A lone tryptophan sits on a strand in this site on a YdhG-like domain-containing protein from Bacilli. Around it lie nonpolar side chains, several glutamates and a polar stretch of helix. The binder is an antibody Fv. All structures and binding effects here are model predictions, and experiments could show something different.

Target sequence: MTYQQKTLPTKVDPKEHIEALDVSKTKKEDGLKLLKIFTEETGEEPVMWGPSIIGYGIYEYTTTSGIEGVWPMTGFSIQKARFSLYLKFDKKISQQFLDRIGKYKAGVSCVYVNKLADIDEEVLREFIREGYQYMQSHFKTIDRL

Starting binder: VH: EVQLVESGGGLVQPGGSLRLSCAASGFTIDRKYMSWVRQAPGKGLEWVATISNFDSDKYYLDSVKGRFTISRDSSKNTLYLQMNSLRAEDTAVYYCAPRQQMRFKYWGQGTLVTVSS VL: DIQMTQSPSSLSASVGDRVTITCKASQNVLFLLAWYQQKPGKAPKTLIYLAIILKTGVPSRFSGSGSGTDFTLTISSLQPEDFATYFCLQTKNSHGTFGQGTKVEIK

The predicted pose of the binder on its target:
């Protein structure tokens, strides 16, 4: 049988996950605020994927080697130094928001932010909302047999 | 507070036609996967049709292909099922439901279609 | 097509019993399975999605397990309000396939 993807949904409650993290109080407060913001702007329930990813929505993918899987459309994770925001949608769309959002670093698959105070909350909300709509419009949530 | 309200059901003779409507409020159906699911009296649930986030991608249960057409009017936030050449086995309650996060996330109350002589 | 075989088709149990309902898929559906509860005259409601995720507001006595082809819904301590028909749904493909349903009756 085809091999199973390593990062899977878990039953862990995202709020309890954030509250249990070994990070600063400020990081936890920012994390809970991100949870609220992502939940509100996507209209989805958050689901923990693996040990750290708080994901929203689901899309299907096929790797270049032909392996099929599913993955959250957007979300975030929390590290001691920074947040990883999974907001790299279409390059043109994402860059329009990143130009206005504040202090960040771009990763291969995500946007790094040290703290929420470094970015504009209303720009973040717009980015999440528009990015999630882009993912829903351009990725199938169900696939052909 | 999402609401889905199905309408257009009723009694129809075999070979007849009906158009079902599903008016949505509290969420936008445009560019969303939307489905019709039916349930014959005393029977289980059966998927009927899906319109994808692209209006051109439509999928049907084999037994209704060529007879049923799913569509939407995004300006009215309403999903439709045009049912032609109706048969007795199409008798069911028809539900409208979005497919999100790999499930039918919200359901309407259904509308009854009865096909009999 | 992916076929879902649900068992048992019906069962009777007492309040407080542990109830187990199974679904078997004709081919691998990964973890793309949902469980629904339906009471007479009502639309179905989601209990569990992604095989294991309890929908917000659903009592913790409900749980889901399994992946691939074999899936289980468990009610750890049956309550009178759990009288209903239960359905599984696979969503790996565009057709989406329900199991035949399991009617749970309270003695």
């Amino acid at each position: 049988m085809t091999y199973q993807q390593k990062t899977l949904p878990t039953k862990v409650d995202p709020k309890e996950h954030i509250e249990a993290l070994d990070v600063s109080k400020t990081k936890k407060e920012d994390g809970l605020k991100l949870l609220k913001i992502f939940t509100e702007e996507t209209g989805e329930e958050p689901v923990m994927w693996g040990p750290s990813i708080i994901g929203y929505g689901i899309y299907e993918y096929t790797t270049t080697s032909g392996i099929e899987g599913v993955w959250p459309m957007t979300g975030f994770s929390i590290q001691k130094a920074r947040f990883s925001l999974y907001l790299k949608f279409d390059k043109k769309i994402s860059q329009q928001f990143l130009d206005r959002i504040g202090k960040y670093k771009a990763g291969v698959s995500c946007v790094y932010v040290n703290k929420l105070a470094d970015i504009d909350e209303e720009v973040l909300r717009e980015f999440i909302r528009e990015g999630y709509q882009y993912m829903q419009s351009h990725f199938k949530t169900i696939d052909r047999l | 507070e999402v609401q889905l309200v199905e309408s257009g059901g009723g009694l129809v003779q075999p070979g007849g036609s009906l158009r079902l409507s599903c008016a949505a409020s509290g969420f936008t159906i445009d560019r969303k996967y939307m489905s019709w699911v039916r349930q014959a009296p005393g029977k289980g649930l059966e998927w009927v049709a899906t319109i994808s986030n692209f209006d051109s991608d439509k999928y049907y249960l084999d037994s209704v292909k060529g007879r049923f057409t799913i569509s939407r009017d995004s300006s009215k936030n309403t999903l439709y099922l045009q049912m032609n050449s109706l048969r007795a086995e199409d008798t069911a309650v028809y539900y409208c439901a979005p497919r999100q996060q790999m499930r039918f996330k919200y359901w309407g109350q259904g509308t009854l279609v009865t096909v009999s002589s | 097509d992916i076929q879902m075989t649900q068992s048992p088709s019906s069962l009777s149990a007492s309040v407080g019993d542990r109830v187990t309902i199974t679904c078997k898929a004709s081919q691998n559906v990964l973890f793309l399975l949902a469980w629904y509860q339906q009471k007479p005259g009502k639309a179905p409601k989601t209990l569990i999605y992604l095989a294991i995720i309890l929908k917000t507001g659903v009592p913790s006595r409900f749980s889901g397990s399994g992946s691939g082809t074999d899936f289980t819904l468990t009610i750890s301590s049956l309550q009178p309000e759990d009288f209903a028909t239960y359905f599984c749904l696979q969503t790996k493909n565009s057709h989406g396939t329900f199991g035949q349903g399991t009617k749970v009756e309270i003695k």

Binder residues carry the prefix H: (heavy chain) or L: (light chain), and target residues carry none. Numbering is sequential along each chain and follows no antibody scheme. At the outset, the light chain covers P9, V47, W49 and V70, CDR-H3 lies against E44 and I58, and the other heavy loops reach Q136, S137 and K140. Each variant is built on the running best and compared with it.

Predicted affinity after L:L30F + L:K92R stands above that of the starting design. In CDR-L1, the leucine has no steady contact, whereas phenylalanine lies against E68, G69 and V70. In CDR-L3, arginine moves the salt bridge from E68 to E60. The pose also shifts, letting H:R31 pair with E130. Broader packing is a plausible source of the gain, though the substitutions are not tested separately. Both are carried forward.

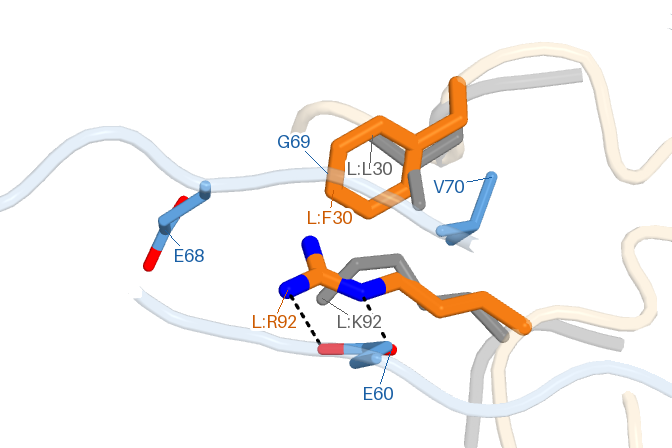
L:L30F + L:K92R beside E60, E68, G69 and V70, with the old binder laid onto the new pose, old side chains gray, new ones orange and target residues blue. Here and below, any dashes link polar atoms that lie close in one sampled model; the description keeps to bonds found in a majority of the models.

Binding is evaluated for H:R31S + H:Q101T, which is predicted neither to help nor to hurt. Serine in CDR-H1 gives up the E130 salt bridge and the contacts with Q133. Threonine in CDR-H3 hydrogen-bonds to E44 and rests against G57 and I58. Either the salt bridge matters little or the other changes offset its loss. Neither substitution is kept.

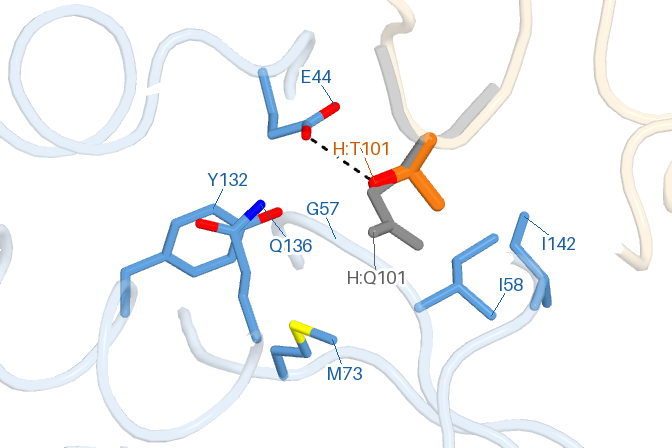
H:Q101T with E44, G57, I58 and nearby target residues.

Carrying L:F31S + L:L32F, the binder is greatly impaired in predicted binding. L:F31 covers P9, W49 and V70, and the small, polar serine holds none of them. The new ring at L:32 touches V70 in place of I58, and H:R31 loses its helix contacts. Uncovering the nonpolar patch is a likely cost.

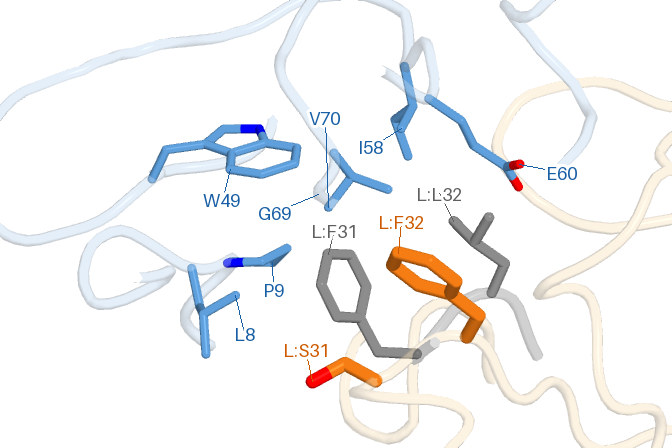
L:F31S + L:L32F with P9, W49, I58, V70 and their neighbors.

Computed affinity after H:M102R + L:S94L rises above that of the running best. Methionine in CDR-H3 packs against E45, V47 and I58. Arginine keeps the I58 packing and adds a hydrogen bond to its backbone, as suits a long side chain with a polar tip. At L:94, serine only grazes D143 and leucine finds no steady partner. The new bond may explain the gain, but the pose shifts too. This pair joins the running best.

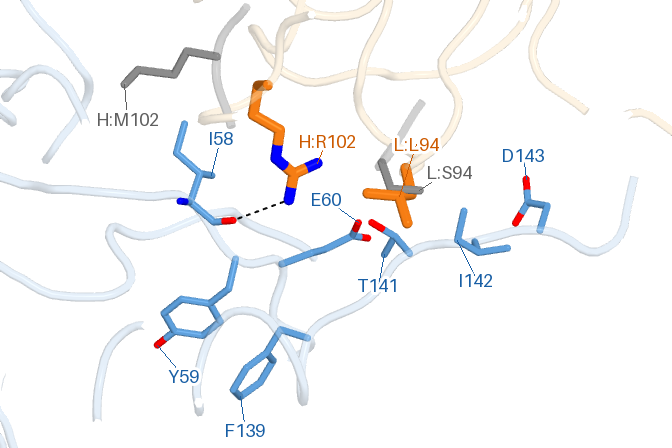
H:M102R + L:S94L near I58, Y59, E60 and the target segment around D143.

Testing H:S52R + L:I52D shows no clear help or harm to predicted binding. In CDR-H2, serine scarcely reaches K140, while arginine hydrogen-bonds to S137 and the Q136 backbone. In CDR-L2, aspartate abandons the packing of isoleucine on T10 and K11, and forms no salt bridge with that lysine. Gain and loss may cancel, and the pair is set aside.

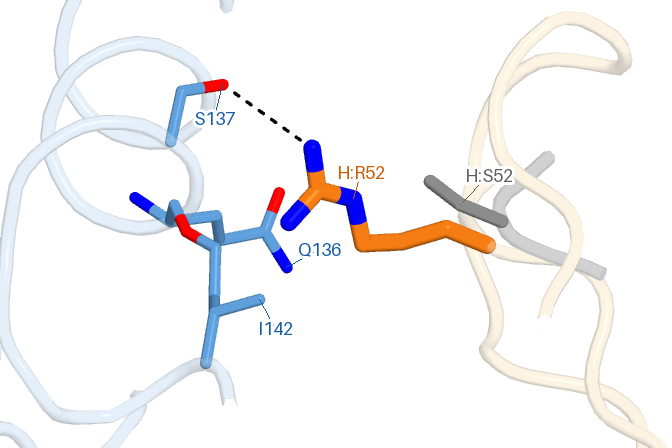
H:S52R with Q136, S137 and I142, the old binder laid onto the new pose.

With H:Q101T + H:R103F, the binder is essentially unchanged in modelled binding. Threonine hydrogen-bonds to E44, where glutamine packs on E44 and bonds to the E45 backbone. Phenylalanine replaces a salt bridge to E45 with packing, and L:Y49 loses its bond to that glutamate. This acidic loop seems to accept more than one arrangement of partners. The running best stays.

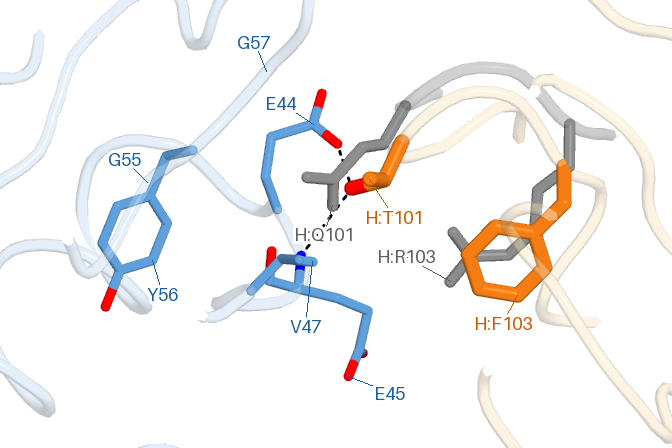
H:Q101T + H:R103F beside E44, E45, V47 and neighboring target residues.

Expected affinity after H:Q100Y + L:F31I stands about level with that of the running best, which is retained. Tyrosine loses the hydrogen bond that glutamine makes to the G43 backbone. Isoleucine gives up L8 and W49 but still covers P9 and V70. An aromatic ring therefore seems optional at L:31 if a sizable nonpolar side chain takes its place.

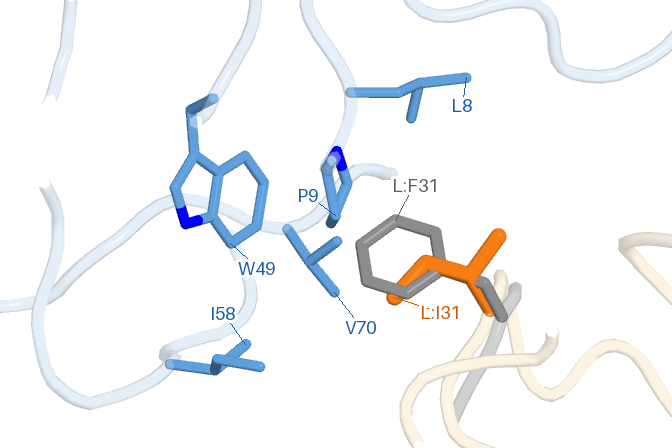
L:F31I with L8, P9, W49, I58 and V70.

Evaluated next, H:Q101F + L:F31Y is predicted to hurt binding. Phenylalanine at H:101 loses the bond to the E45 backbone but spreads over E44, V47, G57 and I58. Tyrosine at L:31 keeps L8 and P9 while losing W49 and V70. Its hydroxyl may fit the nonpolar patch poorly, or the ring at H:101 may crowd the site. More packing in one place does not guarantee a better design.

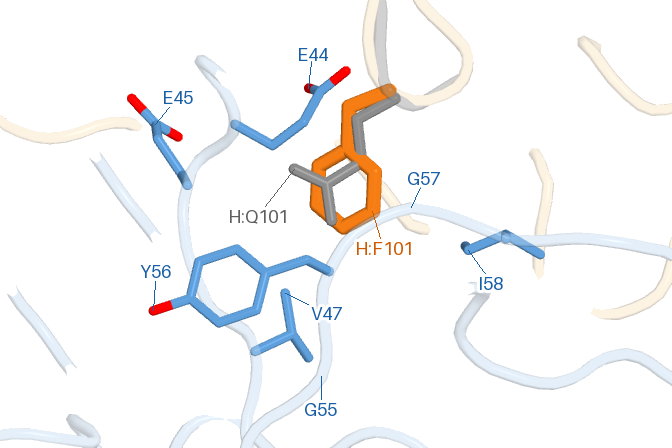
H:Q101F with E44, E45, V47, G57, I58 and adjacent residues.

Bearing L:F30L + L:L94E, the binder is severely impaired in computed binding. The ring at L:30 spans E60, E68, G69 and V70, whereas leucine only brushes E60 and V70. Glutamate at L:94 makes no steady contact, like the leucine before it, although its charge may be unwelcome near D143. The result agrees with the first variant in favoring phenylalanine at L:30, without isolating its effect.

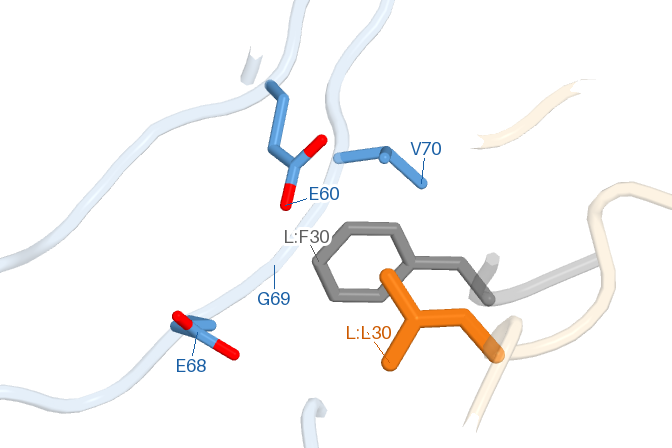
L:F30L with E60, E68, G69 and V70.

Predicted affinity after H:R31F + L:L94V falls below that of the running best. H:R31 pairs with E130 and rests on Q133, despite the like charge of R129 nearby. Phenylalanine keeps none of these contacts, while valine at L:94 gains one with I142. Since serine was tolerated at H:31 in an earlier pair, the lost salt bridge may not be the whole explanation. A bulky ring may simply suit this polar helix poorly.

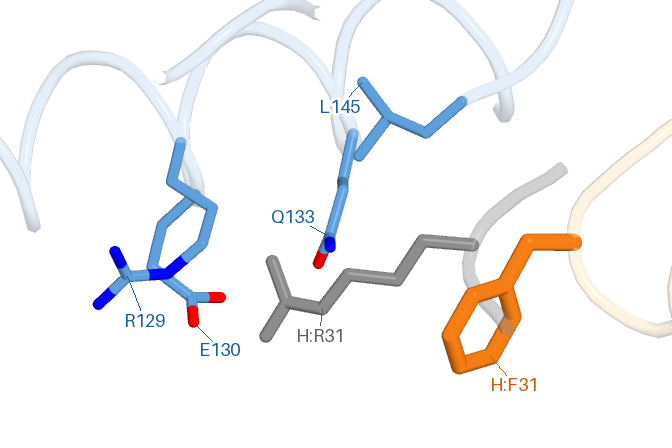
H:R31F with R129, E130, Q133 and L145.

Binding is assessed for L:F31A + L:L50V, which hurts it in the model. Alanine is too short to hold L8, P9, W49 or V70. Valine in CDR-L2 keeps I58 and trades V47 for P9. L:L32 picks up V70, but apparently cannot replace the missing ring. As with serine, a small residue at L:31 accompanies a loss.

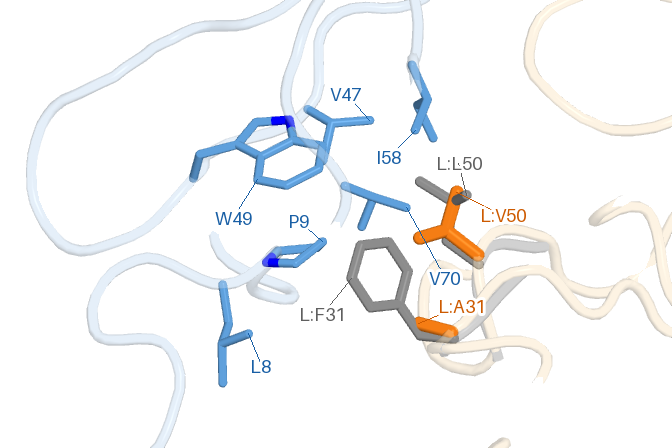
L:F31A + L:L50V with L8, P9, V47, W49, I58 and V70.

Carrying H:R31Y + L:I52L, the binder is weaker than the running best in predicted binding. Tyrosine loses E130 and Q133 and finds no replacement. Leucine packs on T10 and K11, as isoleucine does. Suspicion thus falls mainly on H:31, where an aromatic residue again fails to engage the helix.

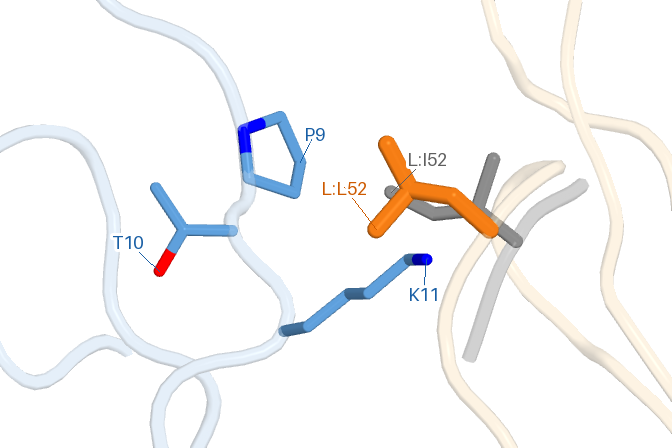
L:I52L with P9, T10 and K11.

Modelled affinity after H:F54I + L:L32T is roughly level with that of the running best. Isoleucine in CDR-H2 rests on S137, where phenylalanine rests on Q133. Threonine gives up the contact of L:L32 with I58, which H:R102 and L:L50 still cover. Both positions appear to have some latitude, but neither substitution is adopted.

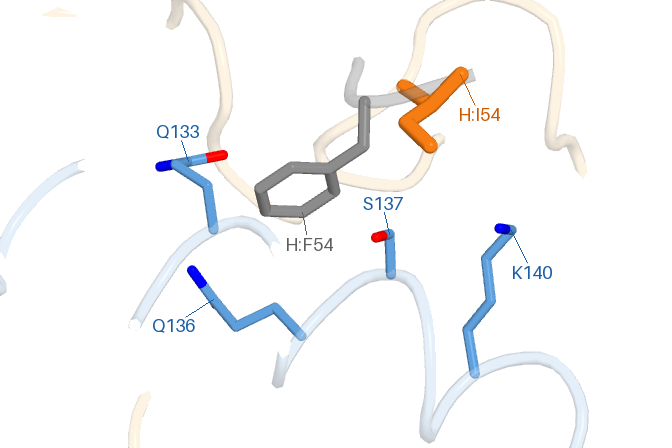
H:F54I with Q133, Q136, S137 and K140.

On evaluation, H:Y33W + L:Y49V hurts predicted binding. Tryptophan in CDR-H1 keeps the packing on K140 but loses the hydrogen bond to the Q136 backbone. Valine at framework position L:49 loses the bond to E45. Each substitution removes a tyrosine hydroxyl, so polar contacts are a plausible cost, although the E45 bond disappeared earlier without a net penalty.

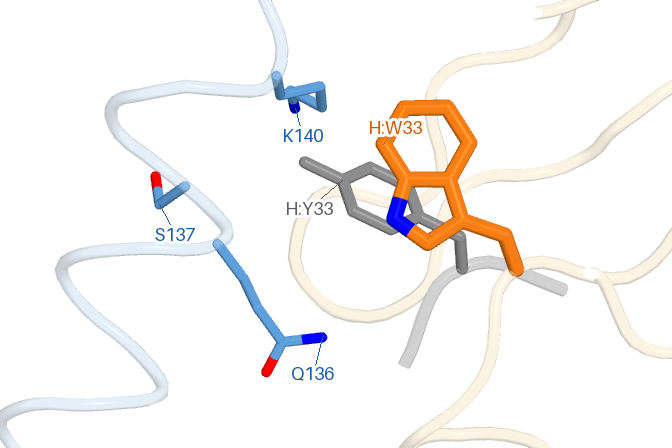
H:Y33W with Q136, S137 and K140.

With H:R102P + L:I52V, the binder is heavily impaired in expected binding. Proline cannot donate a hydrogen bond to the I58 backbone and hardly reaches that residue. It also restricts the loop, which may be why the pose shifts and H:Q101 moves onto I58. Valine keeps K11 but loses T10. Because L:52 lost both contacts in an earlier variant with no net change, proline is the likelier cause.

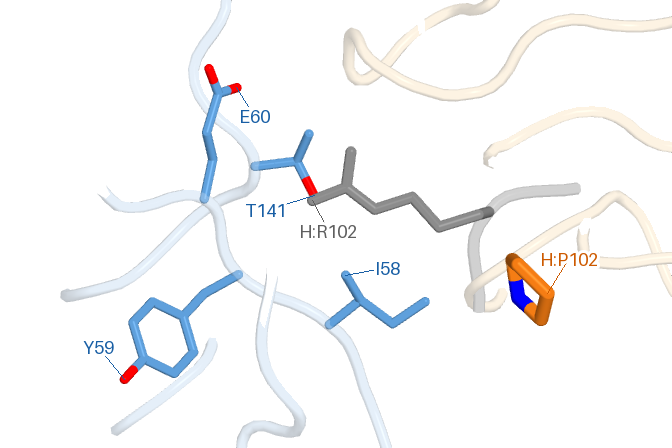
H:R102P with I58, Y59, E60 and T141.

Computed affinity after H:Q101T + L:N93S stays about level with that of the running best, so the pair is not kept. Threonine preserves the bond to the E45 backbone and replaces packing on E44 with hydrogen bonding. At L:93, a faint contact with D143 becomes a faint one with L145. Every pairing with threonine at H:101 so far suggests that it is a workable substitute for glutamine.

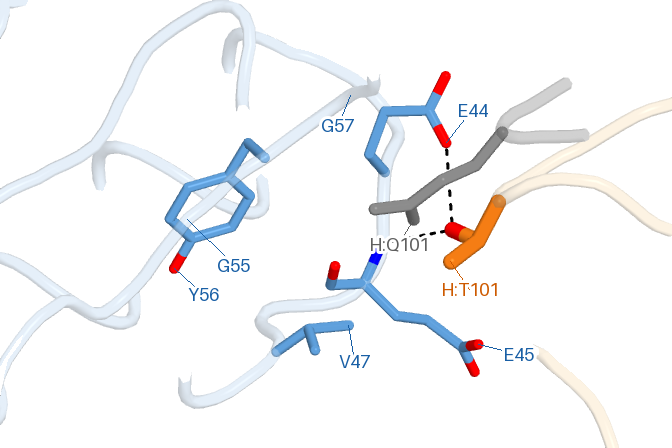
H:Q101T with E44, E45, V47 and neighboring target residues.

Binding is evaluated for H:F54G + L:H95P, which is predicted to hurt it. Glycine removes the packing on Q133 and, unlike isoleucine, offers nothing in return. Neither histidine nor proline at L:95 has a steady contact. Both substitutions alter backbone flexibility, so loop shape may contribute in ways the contacts do not reveal.

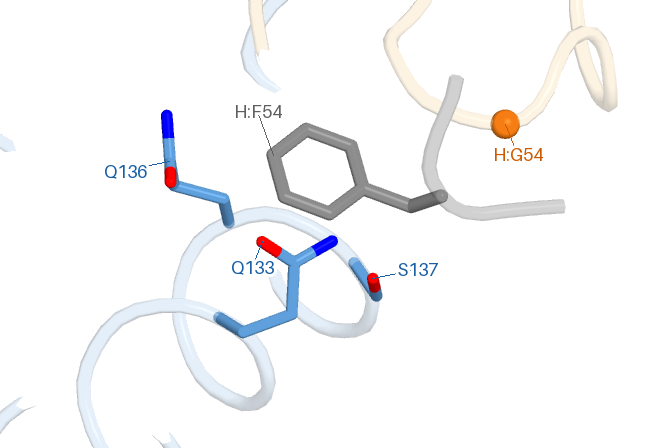
H:F54G with Q133, Q136 and S137.

The best design overall carries L:L30F + L:K92R + H:M102R + L:S94L. Its predicted binding is far better than that of the starting design, and its interface is modelled with confidence.

Final binder: VH: EVQLVESGGGLVQPGGSLRLSCAASGFTIDRKYMSWVRQAPGKGLEWVATISNFDSDKYYLDSVKGRFTISRDSSKNTLYLQMNSLRAEDTAVYYCAPRQQRRFKYWGQGTLVTVSS VL: DIQMTQSPSSLSASVGDRVTITCKASQNVFFLLAWYQQKPGKAPKTLIYLAIILKTGVPSRFSGSGSGTDFTLTISSLQPEDFATYFCLQTRNLHGTFGQGTKVEIK

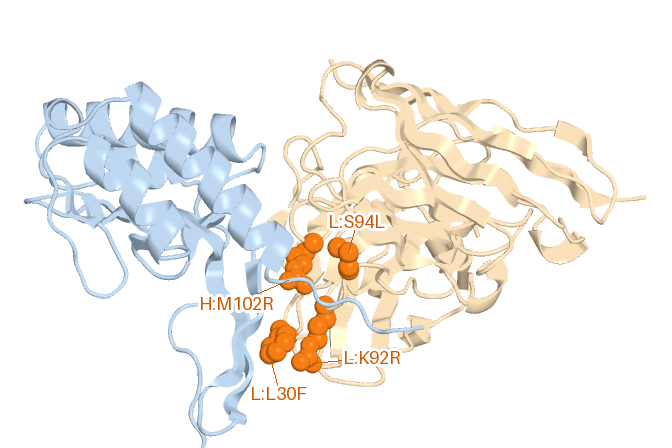
The whole final complex, with the target pale blue, the binder pale orange and side chains that differ from the start as orange spheres.

Because the substitutions come in pairs, what this target wants at any one position remains an inference. The predictions favor phenylalanine at L:30, lying across E68, G69 and V70, and a sizable nonpolar residue at L:31, either phenylalanine or isoleucine, covering P9 and V70 beside W49. They favor arginine at H:102, where it packs on I58 and bonds to its backbone, and at L:92, where it bridges to E60 and E68 in the final design. The tyrosines at H:33 and L:49 are worth keeping for their hydrogen bonds. H:101 accepts glutamine or threonine against E44 and E45, and H:54 accepts phenylalanine or isoleucine against the helix.

The predictions argue most against proline at H:102, a small side chain at L:31, and leucine at L:30 paired with glutamate at L:94. They also discourage aromatic residues at H:31, tyrosine at L:31 paired with phenylalanine at H:101, and glycine at H:54 paired with proline at L:95.